The target is a cupin domain from Bordetella trematum.

Target sequence: MPSTARAVYAAVNHFFLLADDGRVRALGARRAGFEGWVTGLKEAPDSAAVHGDVWERHTGGDELLTLLQGEIVLHWMDEAGAAGRQCLRAGESVIVPRGRWHRLEVTCPSQLFFATPSQGSELRRVEP

Starting binder sequence: MAITKEEAERYLELVKERIKRRVESGLIEEEDAEELVELFEKAFKVFSTPSSSADEVLKAASEVRNLPHFSQVVPAEIRKAIANAAAEALR

In silico complex, binder last:
């Protein structure tokens, strides 16, 4: 009888690597270099817990964000300087396209589910 | 420098104490706690070293902010200090 079926993970304490070979691995603290996607439940009590005033983009693929509780404003910007915002409330999802600069503003303490490629993140300061 | 050496030492001790309490209550496994402490030690060393490059600071901030336990083991004051260090590195 395999013993692996007995593991139950506290979602707020783990992310999961969805590896390209179909395996799923719980990530308590380790940052694996596997190719694949990282997904998990992230608590975001404030903006500093996520991006603060720093833009991020994922060059490895899209990011899925689903808000489970709270309220978040997603800010985005393109290379030409056009910008926009999307307010997320509980039960709503957004897809952040590959390469799009984005940052999150937490307006109420939140819980969000995310999935994004494990590699390819870039950071940029918010410009005046 | 946004985080002084003295501040980094204090912040690291606060984070380590929160990690320890979560290990004692079974919310963090001991093996994971050792790795978490190492990751935070590296990050605060980077944040408090004047010669750290912007890329090193941004990478260190991103690495710790992307940990599943970040918001639970890092108090709000310290989360804000890390965010400010990342923002200052890009000036």
């Amino acid at each position: 009888m395999p013993s692996t079926a007995r593991a139950v993970y506290a979602a707020v304490n783990h992310f999961f690597l969805l590896a390209d070979d179909g395996r799923v691995r719980a990530l308590g603290a380790r940052r694996a270099g596997f190719e694949g996607w990282v997904t998990g439940l992230k608590e975001a009590p404030d903006s500093a817990a996520v991006h603060g005033d720093v833009w991020e983009r994922h060059t490895g693929g899209d990011e899925l964000l689903t808000l489970l509780q709270g309220e978040i404003v997603l800010h985005w910007m393109d290379e030409a300087g056009a910008a926009g915002r999307q307010c997320l409330r509980a039960g709503e999802s957004v897809i952040v396209p590959r390469g799009r600069w984005h940052r999150l503003e937490v307006t109420c303490p939140s819980q969000l589910f995310f999935a994004t490629p494990s590699q390819g993140s870039e950071l940029r300061r918010v410009e005046p | 420098m946004a985080i002084t050496k003295e501040e980094a030492e204090r912040y690291l001790e606060l984070v380590k104490e929160r990690i320890k309490r979560r290990v004692e209550s079974g919310l963090i496994e001991e093996e994971d706690a050792e790795e978490l402490v190492e990751l935070f030690e590296k990050a605060f060393k980077v944040f408090s070293t004047p010669s750290s490059s912007a890329d090193e600071v941004l990478k260190a901030a991103s690495e710790v902010r992307n940990l599943p336990h970040f918001s639970q083991v890092v108090p709000a004051e310290i989360r804000k200090a890390i965010a400010n260090a990342a923002a200052e590195a890009l000036r």

All structures and binding outcomes described here are computed from models of the complex, not measured.

## Candidate 1: R79S

Introducing R79S into the binder sharply decreases its predicted affinity. In the reference, initially the starting design, R79 of helix 4 forms a salt bridge with target D46 and rests against A48 and A49. Serine has neither the charge nor the reach for this, and the variant cannot be placed reliably on the target. The change is discarded.

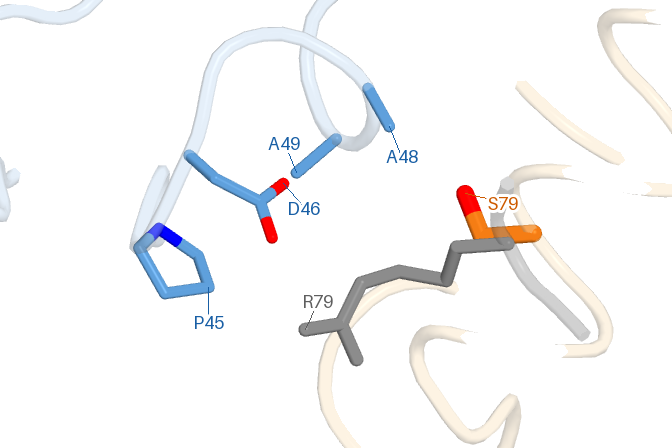
R79S beside target P45, D46, A48 and A49, with the old side chain gray, the new one orange and target residues blue. Each close-up shows one of several predicted models, with close polar atoms joined by dashes; the text counts only contacts that most of the models share.

## Candidate 2: S62K

The S62K variant is predicted to perform on par with the reference. Binder S62, in helix 3, only grazes target L123, whereas lysine packs against it, presumably through its aliphatic stem. The closer contact brings no evident benefit, and serine stays.

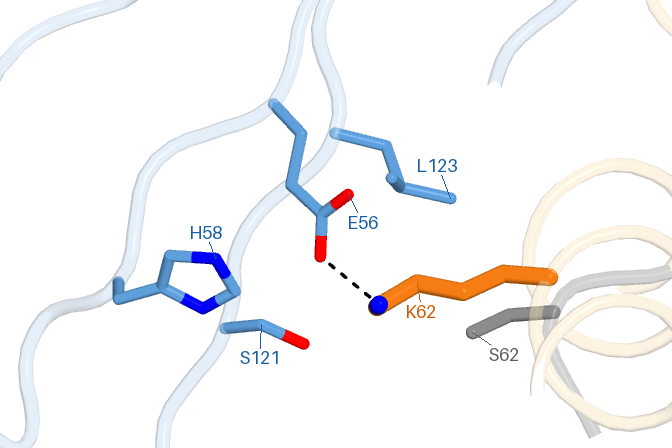
S62K with target E56, H58, S121 and L123.

## Candidate 3: R79N

The computed effect of R79N is strongly unfavorable for binding, and no dependable pose emerges. Asparagine can form hydrogen bonds but, like serine, is short and neutral. Both results suggest that the site around target D46, A48 and A49 needs arginine's length, its charge or both.

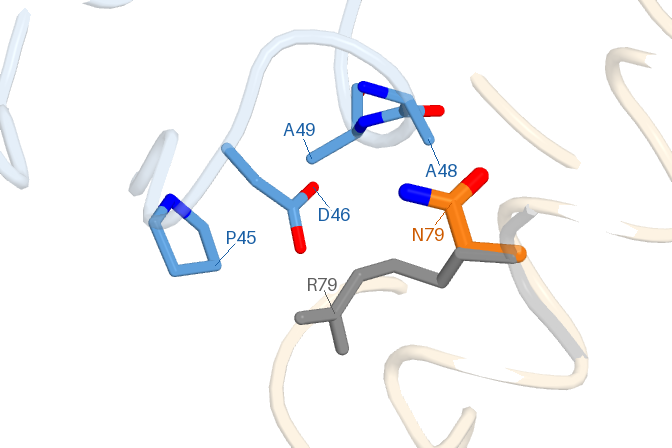
R79N, laid onto the earlier design's pose, with target P45, D46, A48 and A49.

## Candidate 4: S71E

For S71E, the prediction is a large loss of binding. Binder S71, in the loop after helix 3, hydrogen-bonds to the backbone of target E43 and lies against P45. The variant has no well-defined pose, perhaps because glutamate crowds this spot or brings negative charge near E43.

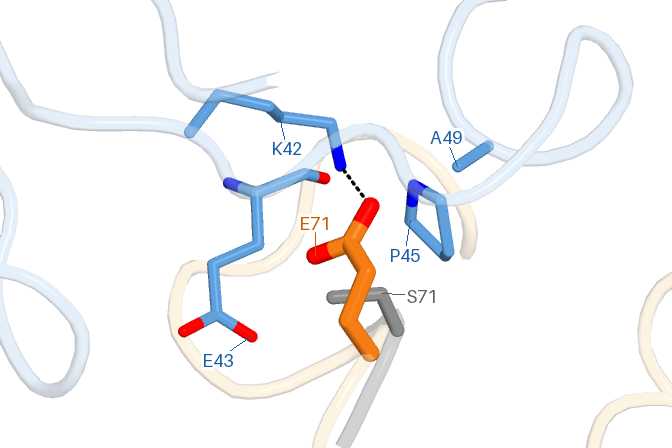
S71E with target K42, E43, P45 and A49.

## Candidate 5: F70V

According to the model, F70V probably impairs recognition severely. The ring of F70, in the same binder loop, packs against target A49, and with valine the bound position becomes uncertain. Valine is also hydrophobic but may be too short to cover this surface.

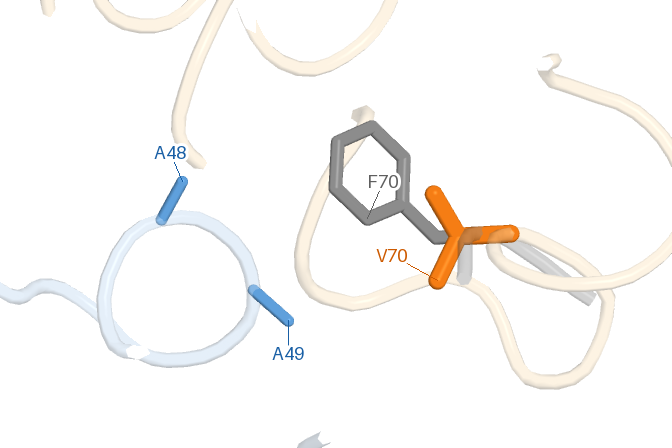
F70V with target A48 and A49.

## Candidate 6: A61L

Introducing A61L increases the binder's predicted affinity. In helix 3, A61 makes no persistent target contact, while leucine lightly touches target H51, V54 and L123. Binder L58 and S62 now pack against target R124 and L123 respectively, and binder R65 gains a hydrogen bond to the backbone of target A48, although binder Q72 loses its bond to target E43. The larger nonpolar side chain may seat the helix better. This candidate becomes the reference.

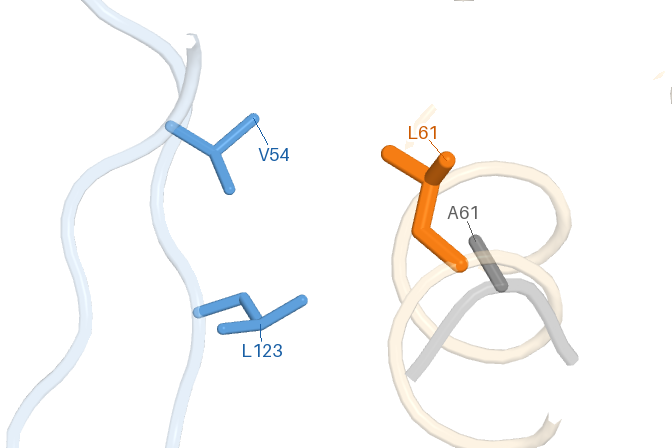
A61L with target V54 and L123.

## Candidate 7: R65Y

The R65Y variant is expected to perform far worse than the reference. Tyrosine at this helix 3 position preserves the hydrogen bonds to target K42 and A48 and the packing on H51, and adds contact with A49, but it cannot retain arginine's salt bridge with D53. Binder L58, N66 and L90 also lose interactions with target R124, H51 and R125 respectively. Aromatic packing appears a poor substitute for the charge pair, and arginine is retained.

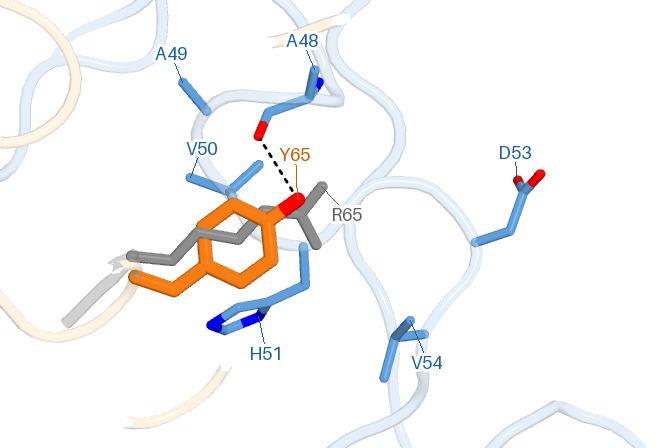
R65Y with target A48, A49, V50, H51, D53 and V54.

## Candidate 8: H69Q

The computed effect of H69Q is favorable for binding. Like histidine, glutamine in this binder loop hydrogen-bonds to the backbone of target N13 and G28 and packs against N13. Binder L67 gains a backbone hydrogen bond to target K42, while binder P68, Q72 and R91 lose contacts with target G28, V12 and R125 respectively. These exchanges do not clearly explain the gain, though a flexible amide may let the loop settle more easily. The reference now carries A61L+H69Q.

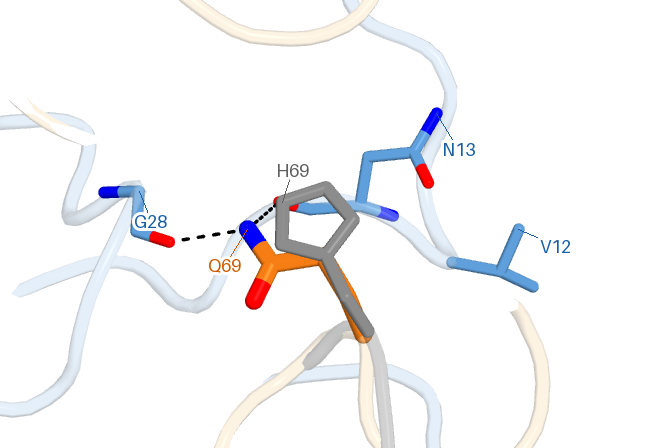
H69Q with target V12, N13 and G28.

## Candidate 9: F70Y

For F70Y, the model predicts a loss of binding. Tyrosine still packs against target A49, but the backbone hydrogen bond from binder L67 to target K42 disappears. The added hydroxyl may displace the loop. Keeping a ring seems less disruptive than the earlier valine substitution, but phenylalanine remains preferred.

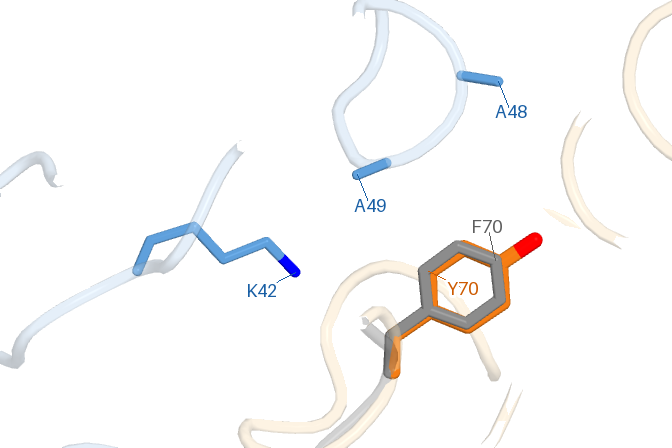
F70Y with target K42, A48 and A49.

## Candidate 10: S71K

In the model, S71K probably impairs recognition greatly, leaving no reliable pose to replace serine's contacts with target E43 and P45. Since long side chains of either charge fare badly here, size or the loss of serine's hydrogen bond is a likelier cause than the sign of the charge.

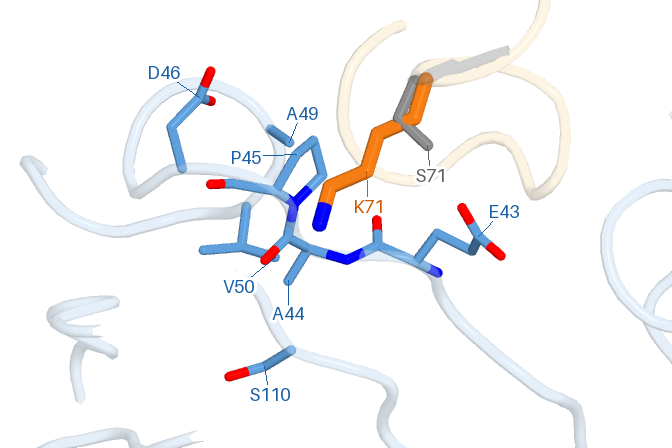
S71K, laid onto the earlier design's pose, with target E43, A44, P45, D46, A49, V50 and S110.

## Candidate 11: F70K

Introducing F70K greatly decreases predicted affinity, and the variant cannot be positioned with confidence. A flexible, charged chain replaces the ring that lies against target A49. Together with valine and tyrosine, this points to a need for a large, wholly nonpolar side chain.

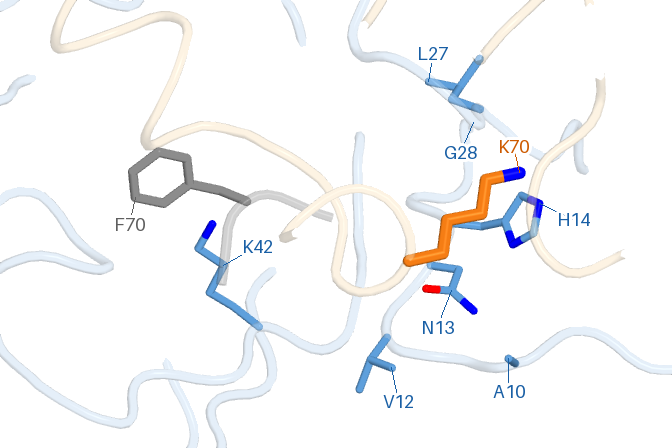
F70K, laid onto the earlier design's pose, with target A10, V12, N13, H14, L27, G28 and K42.

## Candidate 12: L27A

The L27A variant is predicted to outperform the reference. Binder L27, in the loop after helix 1, only brushes target A10, N13 and H14, and alanine still brushes the last two. Binder P68 trades its packing on target N13 for G28, and binder Q69 loses its hydrogen bond to the G28 backbone. The contacts offer no clear explanation, although removing little-used bulk may ease the fit. The reference becomes A61L+H69Q+L27A.

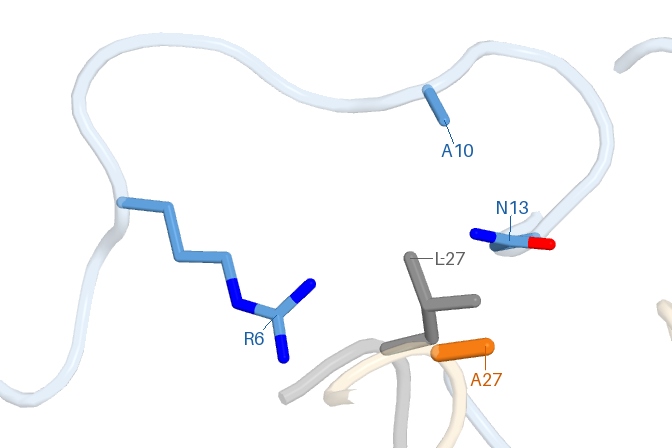
L27A with target R6, A10 and N13.

## Candidate 13: P68I

The computed effect of P68I is strongly unfavorable. Binder P68 nestles against target H14, F15, G28 and A29, whereas isoleucine leaves this patch and merely grazes H51. Binder D32, R65 and N66 also lose contacts with target G28, V50 and R31 respectively. Proline's compact ring probably both fits the patch and holds the loop in shape, and it is kept.

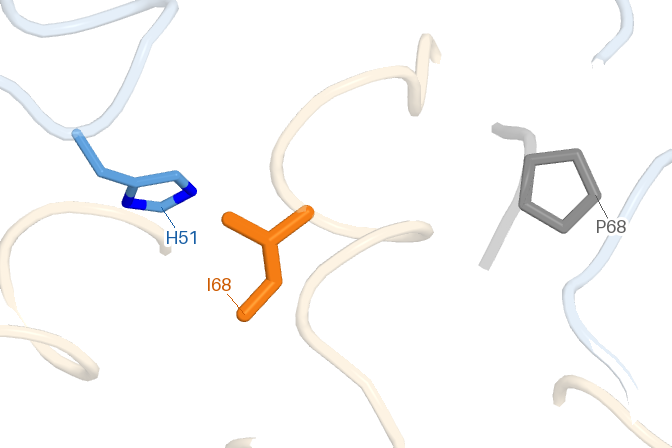
P68I near target H51, with the old binder laid onto the new pose.

## Candidate 14: E63Y

For E63Y, the prediction is essentially no change in binding. Neither side chain at this helix 3 position engages the target persistently, which may explain the tolerance. Binder S62 loses its packing on target L123 at no apparent cost, and the change is not adopted.

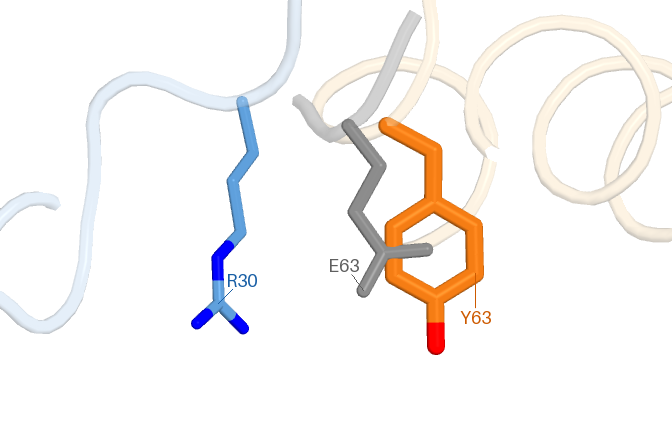
E63Y with target R30.

## Candidate 15: E29D

According to the model, E29D probably impairs recognition. In the reference, binder E29, in the loop before helix 2, forms a salt bridge with target R6. Aspartate keeps the charge but makes no lasting contact, presumably because it falls short. Binder P68 gains packing on target N13 but loses A29, and binder N66 and Q69 lose packing on target R31 and N13 respectively. Glutamate stays.

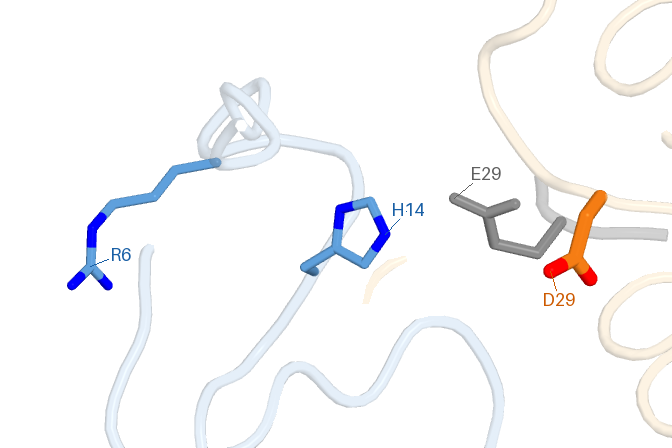
E29D with target R6 and H14.

## Candidate 16: E29N

Introducing E29N sharply decreases predicted affinity. Asparagine also fails to engage target R6, and binder R65, L67 and P68 lose interactions with target V50, K42 and A29 respectively. Its poorer showing relative to aspartate suggests that negative charge helps even without a direct salt bridge. The change is discarded.

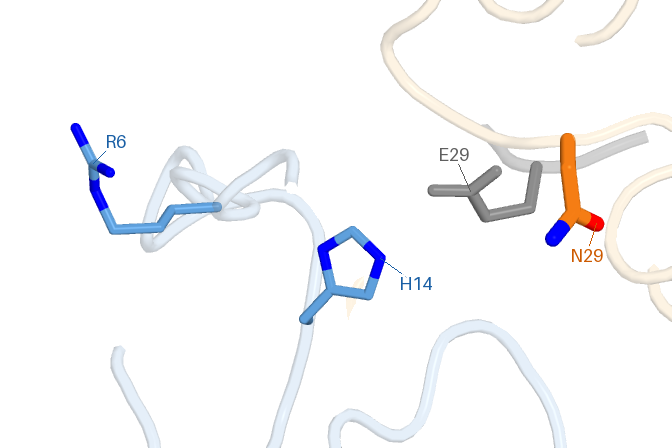
E29N with target R6 and H14.

## What the target favors

The best design overall carries L27A+A61L+H69Q. It is predicted to bind far better than the starting design, and its interface is modelled with confidence.

Final binder sequence: MAITKEEAERYLELVKERIKRRVESGAIEEEDAEELVELFEKAFKVFSTPSSSADEVLKALSEVRNLPQFSQVVPAEIRKAIANAAAEALR

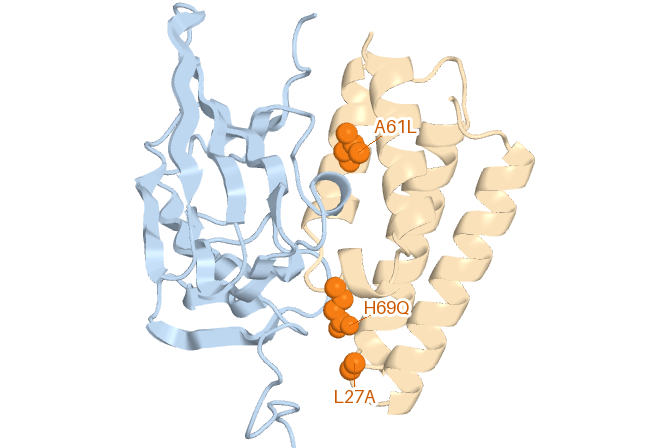
The final complex, with the target pale blue, the binder pale orange and side chains that differ from the start as orange spheres.

The predictions favor long, charged binder side chains opposite complementary target charges: R79 at D46, R65 at D53 and E29 at R6. Between them, the binder loop after helix 3 has strict preferences. It favors proline at 68 against target H14, F15, G28 and A29, glutamine over histidine at 69 beside target N13, phenylalanine at 70 on target A49, and a small serine at 71 against the backbone of target E43.

At lighter contacts, the models prefer leucine at binder position 61, near target V54 and L123, and alanine at 27, while the changes tried at 62 and 63 make little difference. The changes to avoid, on these predictions, are shortening or neutralizing the salt-bridge partners, replacing P68 with a branched side chain, shrinking F70 or adding polarity to it, and placing a long charged residue at 71.